Scientist: The target is the multidrug resistance operon repressor from Grimontia: MASPLPFYLDDFLPYKLVKVAAHVSDSLARIYETEFGISRPEWRILASMGAKDGLNAKSLVTETSMDKVRVSRTLKVLEEKGLVVKVKDEADQRAAYLHLTEEGKGLYLTILPKAKAWESAMLDGISEKEYESFLRTLDALLEKSDADPARAIREP

The starting minibinder is: SKREELVELFKIFLKFVKKRFGPLSREELRELADEFIKFYAPEFGIDYEEIAKELYKIVEEEA

The predicted pose of the binder on its target:
């Protein structure tokens, strides 16, 4: 039978990105889910807070690319685990800042080197130049996506 | 100082690993300290040999 249509799902940009992201994310999550009982959204928030001080829930939406509902729900879990604490602003009691607890900091300090070691293993056999070029391409795709390249195609 | 910051982070790390992974032998704690120093000291611009003796001393005092 003749092949009916030429379409290569594995090489179509959106499908390739989704597949790679899912497989890479699953591989990384084994560093912290099994040993430390930390879910993917929990690690996203912990990692963001370990890299920056003075975040609030609104900042986390931006930093993690997670929606507001998921950030709020994940923060509750992290507070229940004793890893994050909300501290009210003395000057404005409606404002709250988020801090890693001592336990949260210790966890972050323990997981981060393991996550970086995992990254080095994933990149074994890929040159530094090739990887840097790949990262620049990803950044370019983010910019192009925000600029709405499909607008010319949709318009009559 | 950056040195004081690194020492404070090490104390936090050490307390966590002892609580989470205890009981740990002196040798195991020293290995974890080595891994900590190798990963974090460069981020603070601190040489391994410069800080290792001080951090090993902390391991011994808290053992």
């Amino acid at each position: 039978m003749a092949s009916p249509l030429p379409f290569y799902l594995d090489d179509f940009l959106p499908y390739k990105l989704v597949k790679v992201a899912a497989h890479v994310s699953d591989s990384l999550a084994r560093i912290y889910e099994t040993e430390f009982g930390i879910s993917r959204p929990e690690w996203r928030i912990l990692a963001s807070m370990g890299a920056k001080d003075g975040l609030n829930a609104k900042s986390l939406v931006t930093e993690t690319s997670m929606d507001k509902v998921r950030v709020s729900r994940t923060l509750k879990v992290l507070e229940e685990k004793g890893l994050v604490v909300k501290v009210k602003d003395e000057a404005d009691q409606r404002a709250a800042y988020l801090h890693l607890t001592e336990e949260g900091k210790g966890l972050y300090l323990t997981i981060l080197p393991k996550a970086k070691a995992w990254e080095s293993a994933m990149l074994d056999g890929i040159s530094e130049k090739e990887y840097e070029s790949f990262l620049r391409t990803l950044d370019a795709l983010l910019e192009k996506s925000d600029a709405d390249p499909a607008r010319a195609i949709r318009e009559p | 100082s950056k040195r004081e910051e690194l020492v404070e982070l090490f104390k936090i790390f050490l307390k966590f690993v002892k609580k989470r992974f205890g009981p740990l032998s002196r040798e195991e704690l020293r290995e974890l300290a080595d891994e900590f120093i190798k990963f974090y000291a460069p981020e603070f611009g601190i040489d391994y040999e410069e800080i290792a003796k001080e951090l090993y001393k902390i391991v011994e005092e808290e053992a």

Colleague: Every structure and binding outcome here is computed, and none is measured.

Scientist: The first mutant puts methionine in place of the binder's Phe16, asparagine in place of Phe21 and alanine in place of Phe39. Does it retain, exceed or fall short of the parent's predicted binding?

Colleague: It falls far short, with no reliable docking. In the parent, Phe16 lies against target Glu103, Gly106, Leu107 and Thr110, Phe21 against Phe36, and Phe39 against Leu112, Pro113 and Lys116. Losing these rings together probably removes too much nonpolar surface.

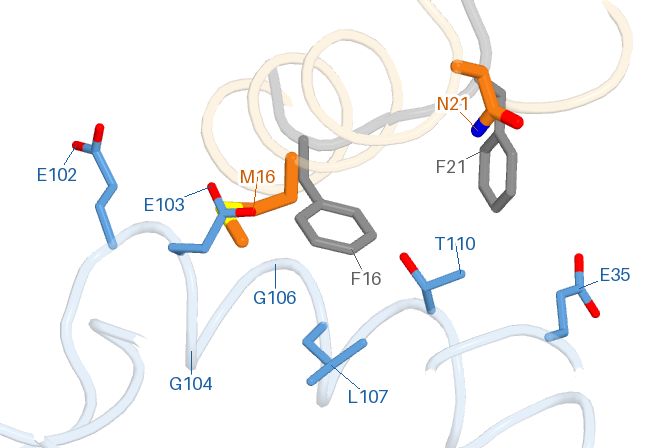
Methionine 16 and asparagine 21, overlaid on the parent's pose near target Glu35, Gly106 and Leu107, with old side chains gray, new ones orange and target residues blue. Dashes in these pictures mark polar contacts in a single prediction; the text counts only contacts that most of the models share.

Scientist: Is predicted binding gained or reduced with valine in place of Ile12, isoleucine in place of Phe13 and tyrosine in place of Phe21?

Colleague: Greatly reduced, and the placement is uncertain. Ile12 rests on target Lys105, and Phe13 on Leu109 and Thr110. Shorter, branched replacements may reach them poorly, though the new hydroxyl at 21 could also matter.

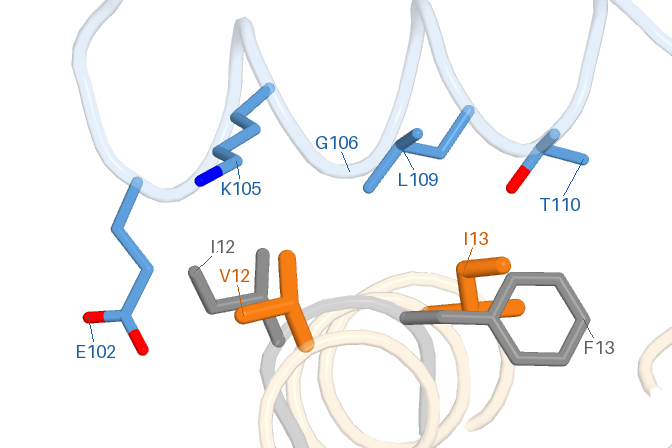
Valine 12 and isoleucine 13 near target Lys105, Leu109 and Thr110.

Scientist: I need at least the parent's predicted binding. Does methionine in place of Phe13, with lysine in place of Glu28, clear that bar?

Colleague: Yes, and surpasses it, becoming the parent. Methionine keeps target Leu109 and Thr110, while position 28 has no lasting contact either way. Binder Phe16 gains target Phe36, and Phe21 gains target Glu35. Flexible methionine may let the helix settle, but neither mutation is isolated.

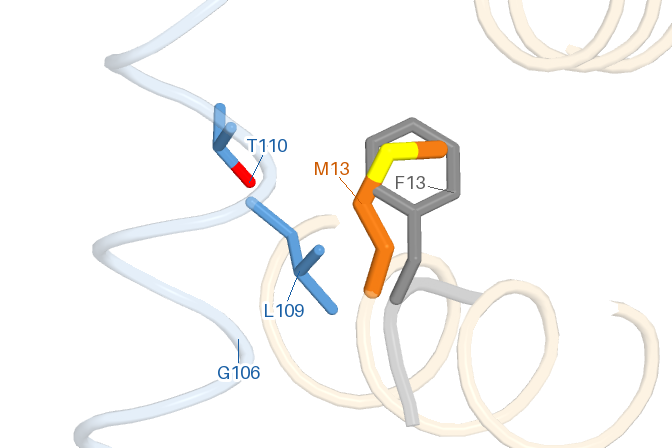
Methionine 13 beside target Leu109 and Thr110.

Scientist: How does modelled binding compare with isoleucine in place of Arg20 and histidine in place of Tyr40?

Colleague: It falls far short. Isoleucine loses arginine's hydrogen bond to the target's Glu35 backbone and its contact with Phe36. Histidine still touches target Leu109 but gives up tyrosine's bond to that backbone, along with Leu112 and Pro113. Both replacements seem too short.

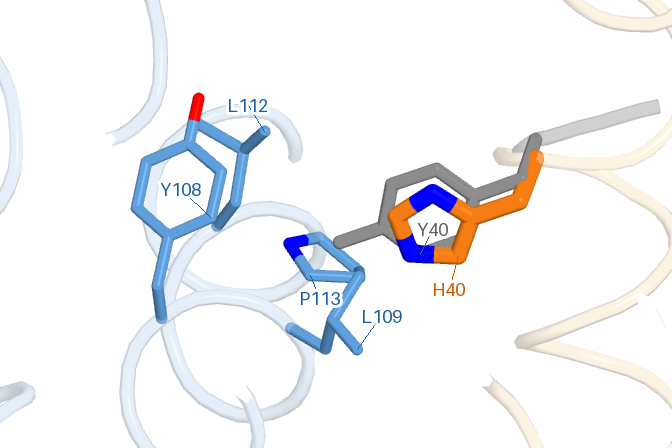
Histidine 40 near target Leu109, Leu112 and Pro113.

Scientist: Is there a predicted gain or loss with tyrosine in place of both Met13 and Phe39, and phenylalanine in place of Tyr40?

Colleague: A large loss. Position 13 keeps its partners, but Tyr39 loses target Leu112, and the parent's newly gained contacts disappear. Phe40 packs as before yet has no hydroxyl to bond with the target's Leu109 backbone, a plausible cost.

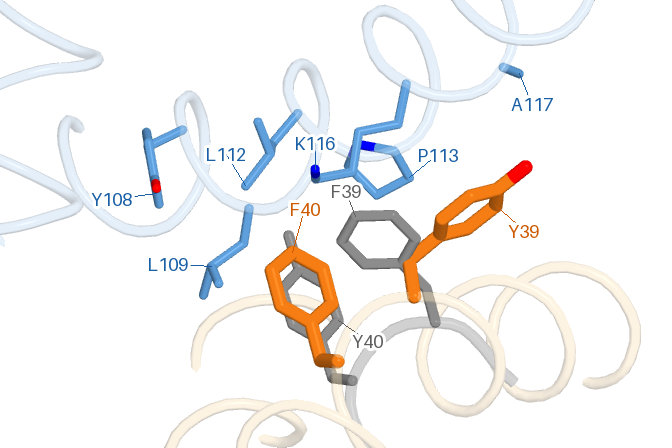
Phenylalanine 40 and tyrosine 39 near target Leu109, Leu112 and Pro113.

Scientist: Does alanine in place of Leu9, isoleucine in place of Lys15 and arginine in place of Tyr40 meet the parent's standard?

Colleague: No, predicted binding is far weaker. Alanine still touches target Leu109, but isoleucine forfeits the salt bridge to Glu102, and arginine loses Leu109 entirely. A new bridge from binder Glu35 to target Lys114 apparently cannot compensate.

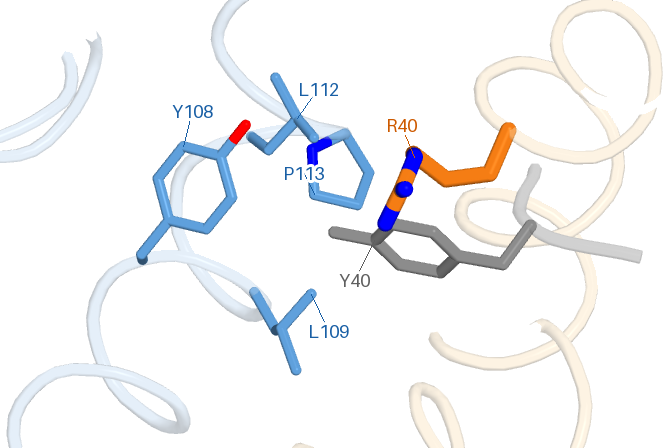
Arginine 40 near target Leu109, Leu112 and Pro113.

Scientist: Is predicted binding retained with glutamate in place of Lys19, glutamine in place of Arg20 and methionine in place of Phe39?

Colleague: It falls far short, with no dependable pose. Lys19 pairs with target Glu103, so glutamate probably turns attraction into repulsion. The mutant also shortens the hydrogen-bond donor at 20 and removes the ring at 39.

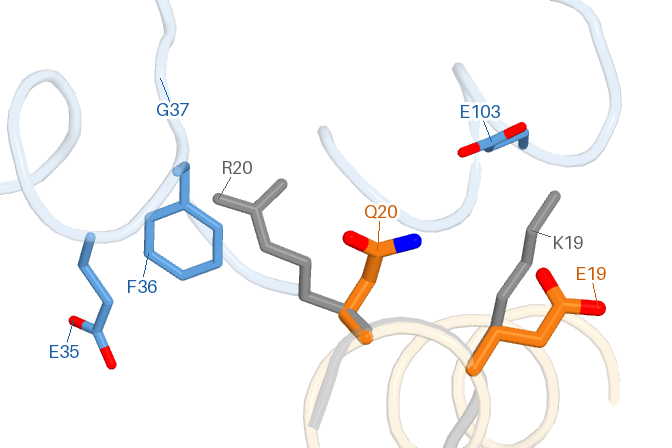
Glutamine 20 and glutamate 19, overlaid on the parent's pose near target Glu35 and Glu103.

Scientist: Does modelled binding rise or fall with leucine in place of Met13 and phenylalanine in place of Val17?

Colleague: It falls sharply. Leucine keeps methionine's partners, and Phe17 presses on target Thr110, which valine only grazes. But the binder shifts, and Arg20 loses target Glu35 and Phe36. The added bulk may push it out of position.

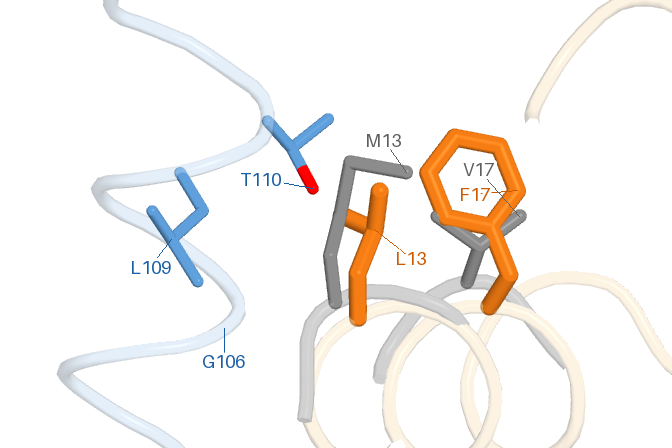
Leucine 13 and phenylalanine 17 near target Leu109 and Thr110.

Scientist: Is lysine in place of Ile12, leucine in place of Phe16 and phenylalanine in place of Arg20 at least as good as the parent?

Colleague: No, it is predicted to be far worse, without a credible docking. Ile12 lies against target Glu102, Lys105 and Leu109, so lysine may put like charges together. Leucine lacks Phe16's broad face, and phenylalanine cannot supply arginine's hydrogen bond.

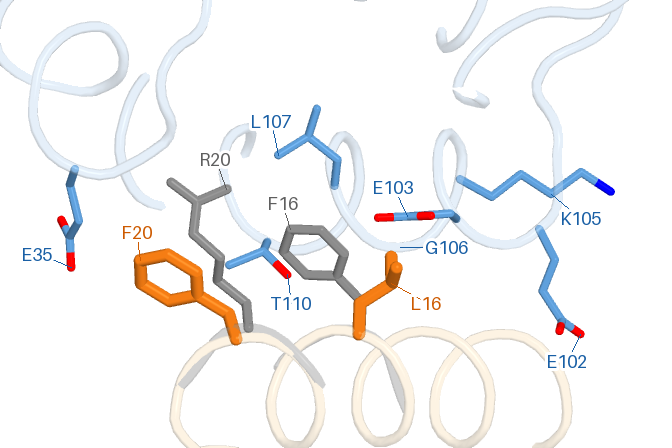
Leucine 16 and phenylalanine 20, overlaid on the parent's pose near target Glu35, Gly106 and Leu107.

Scientist: Where does predicted binding stand with proline in place of Arg20 and methionine in place of Leu29?

Colleague: Far below the parent's. Position 29 stays off the target, while both position 20 and Phe21 lose target Glu35 and Phe36. Proline donates no hydrogen bond and may distort the first helix's end.

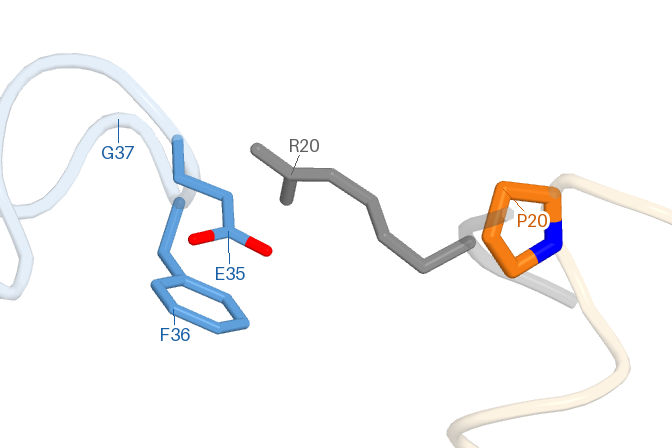
Proline 20 near target Glu35 and Phe36.

Scientist: Is predicted binding gained or reduced with valine in place of Phe21 and tyrosine in place of Phe39?

Colleague: Reduced, though less drastically. Valine seems too small to reach target Glu35 and Phe36. Tyr39 holds Pro113 and Lys116 but again loses Leu112, perhaps because its hydroxyl repositions the ring.

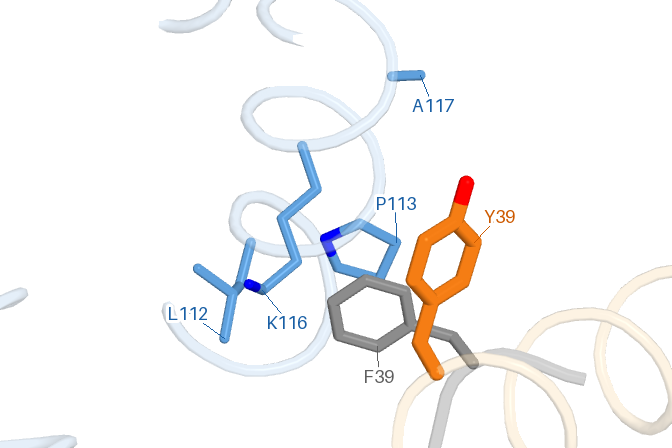
Tyrosine 39 near target Leu112, Pro113 and Lys116.

Scientist: Does alanine in place of Lys15, with lysine in place of Phe16, clear the parent's bar?

Colleague: No, it is predicted to fall far short, and no convincing pose emerges. Alanine cannot bridge to target Glu102, and lysine probably brings charge onto the largely nonpolar patch around Gly106 and Leu107.

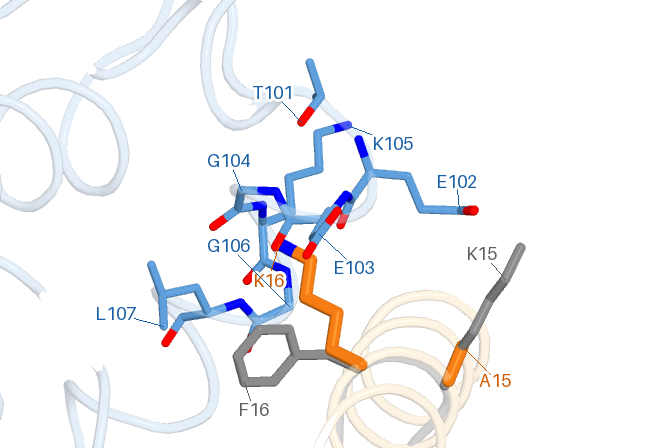
Lysine 16 and alanine 15, overlaid on the parent's pose near target Glu102, Gly106 and Leu107.

Scientist: Does tyrosine in place of both Met13 and Phe16, with lysine in place of Arg20, retain, exceed or fall short of the parent's predicted binding?

Colleague: It exceeds it and becomes the parent. Tyr13 keeps target Leu109 and Thr110, Tyr16 keeps the patch around Gly106 but not Phe36, and Lys20 preserves arginine's contacts. These contacts don't explain the gain. Still, Tyr13's earlier setback now looks more attributable to the mutations at 39 and 40.

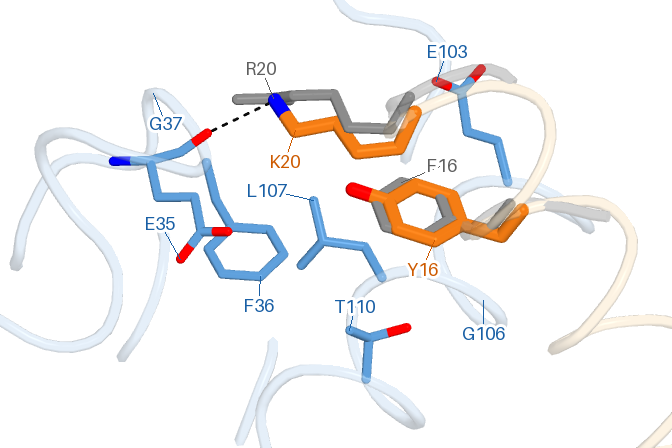
Tyrosine 16 and lysine 20 near target Glu35, Phe36 and Gly106.

Scientist: Is there a predicted gain or loss with arginine in place of Lys19 and leucine in place of both Phe21 and Phe39?

Colleague: A large loss, with no trustworthy docking. Arginine keeps the charge facing target Glu103, so suspicion falls on the leucines, which offer less surface to target Phe36 and Pro113.

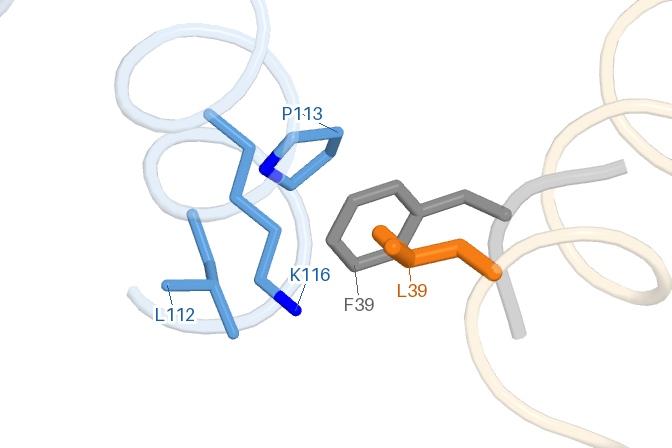
Leucine 39 near target Leu112, Pro113 and Lys116.

Scientist: Does serine in place of Tyr13, leucine in place of Lys19 and arginine in place of Tyr40 at least match the parent?

Colleague: No, modelled binding is far weaker. Serine hydrogen-bonds to target Thr110, but leucine loses the Glu103 bridge and arginine holds only Leu112. The binder moves, and Lys20 lets go of target Glu35 and Phe36. New polar bonds apparently cannot offset all that.

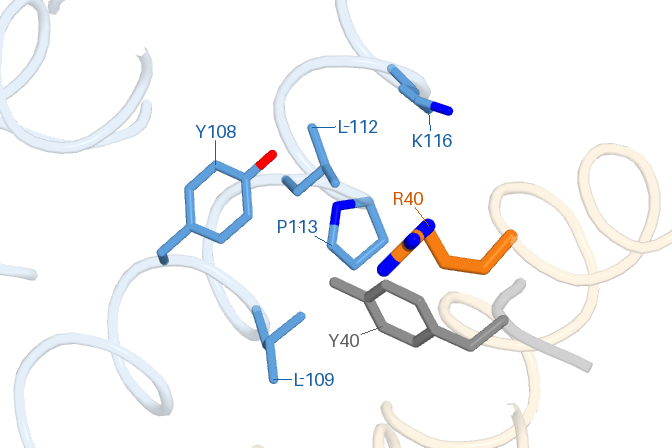
Arginine 40 near target Leu109, Leu112 and Pro113.

Scientist: Is predicted binding retained with leucine in place of Tyr16 and phenylalanine in place of Tyr40?

Colleague: It falls far short, and the pose is unreliable. This removes the ring over target Gly106 and the hydroxyl bonded to Leu109's backbone. Either could be responsible, and both substitutions appear in earlier setbacks.

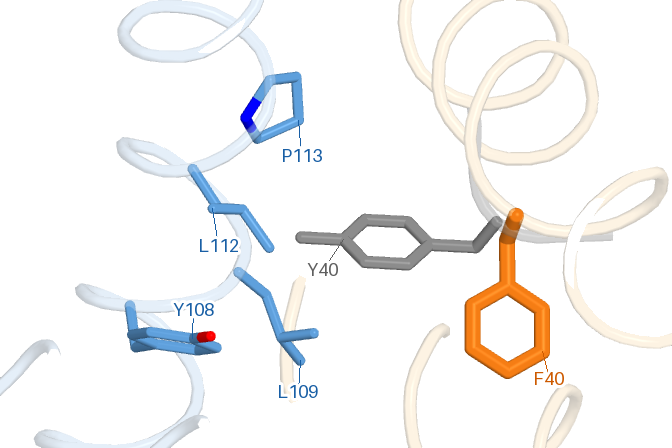
Phenylalanine 40, overlaid on the parent's pose near target Leu109, Leu112 and Pro113.

Scientist: Is predicted binding gained or reduced with aspartate in place of Leu9, lysine in place of Phe44 and isoleucine in place of Leu55?

Colleague: Gained, making this the parent. Aspartate keeps leucine's contact with target Leu109 and adds a salt bridge to Lys105, while binder Tyr16 picks up Phe36. The bridge is a plausible cause, though 44 and 55, which stay off the target, could act through the fold.

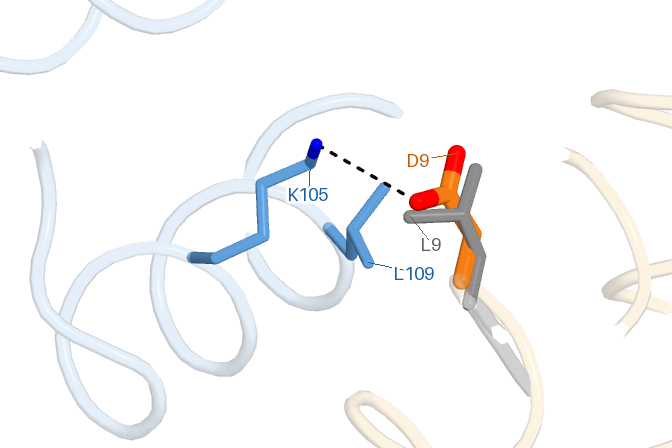
Aspartate 9 beside target Lys105 and Leu109.

Scientist: Does phenylalanine in place of Tyr16, with asparagine in place of Glu62, reach the parent's level?

Colleague: Yes, predicted binding roughly matches, and the parent stays. Both rings touch the same target residues, and position 62 has no persistent contact. The ring at 16 appears to matter more than its hydroxyl.

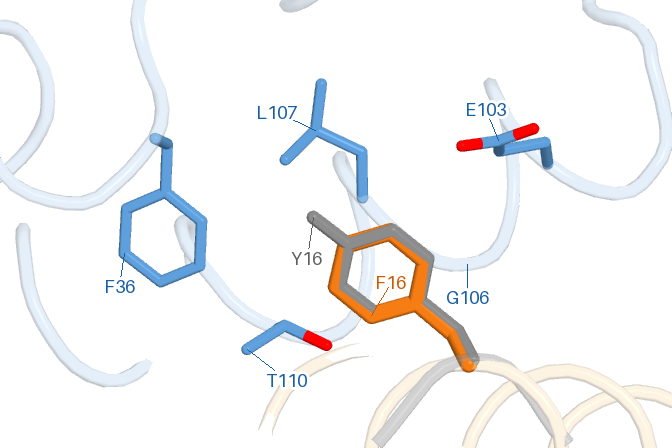
Phenylalanine 16 near target Phe36, Gly106 and Leu107.

Scientist: How does modelled binding compare with tyrosine in place of Asp9 and histidine in place of Phe21?

Colleague: It falls far short. Tyrosine keeps target Leu109 but loses the Lys105 bridge. Histidine, smaller and more polar than phenylalanine, leaves target Phe36 and only brushes Glu35. Both losses may contribute.

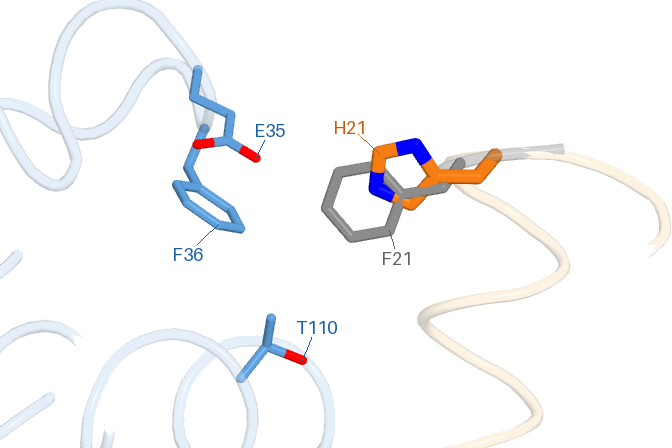
Histidine 21 near target Glu35 and Phe36.

Scientist: Which design is best overall?

Colleague: The one carrying Asp9, Tyr13, Tyr16, Lys20, Lys28, Lys44 and Ile55. It is predicted to bind far better than the start, with a confidently modelled interface: SKREELVEDFKIYLKYVKKKFGPLSREKLRELADEFIKFYAPEKGIDYEEIAKEIYKIVEEEA

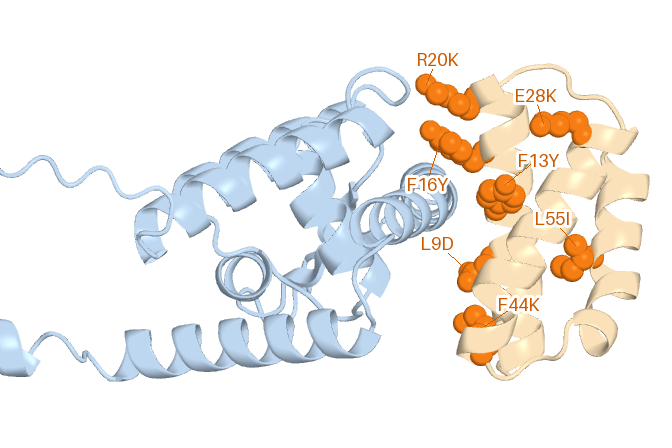
The final complex, with the target pale blue, the binder pale orange and side chains that differ from the start as orange spheres.

Scientist: What does this target want from a binder?

Colleague: The predictions favor aromatic packing edged by complementary charges, although combined mutations leave individual roles uncertain. On the binder's first helix, that means tyrosine or phenylalanine at 16 over target Gly106 and Leu107, tyrosine or methionine at 13 against Leu109 and Thr110, and isoleucine at 12. Phe21 covers target Phe36, while lysine or arginine at 20 bonds to the Glu35 backbone. Binder Asp9, Lys15 and Lys19 pair with target Lys105, Glu102 and Glu103, respectively. On the second helix, Phe39 and Tyr40 cover target Leu112 and Pro113, with Tyr40's hydroxyl reaching the Leu109 backbone.

The predictions disfavor giving up the ring at 16, replacing Phe21, Phe39 or Tyr40 even conservatively, adding bulk at 17, and removing or reversing the charges that pair with the target.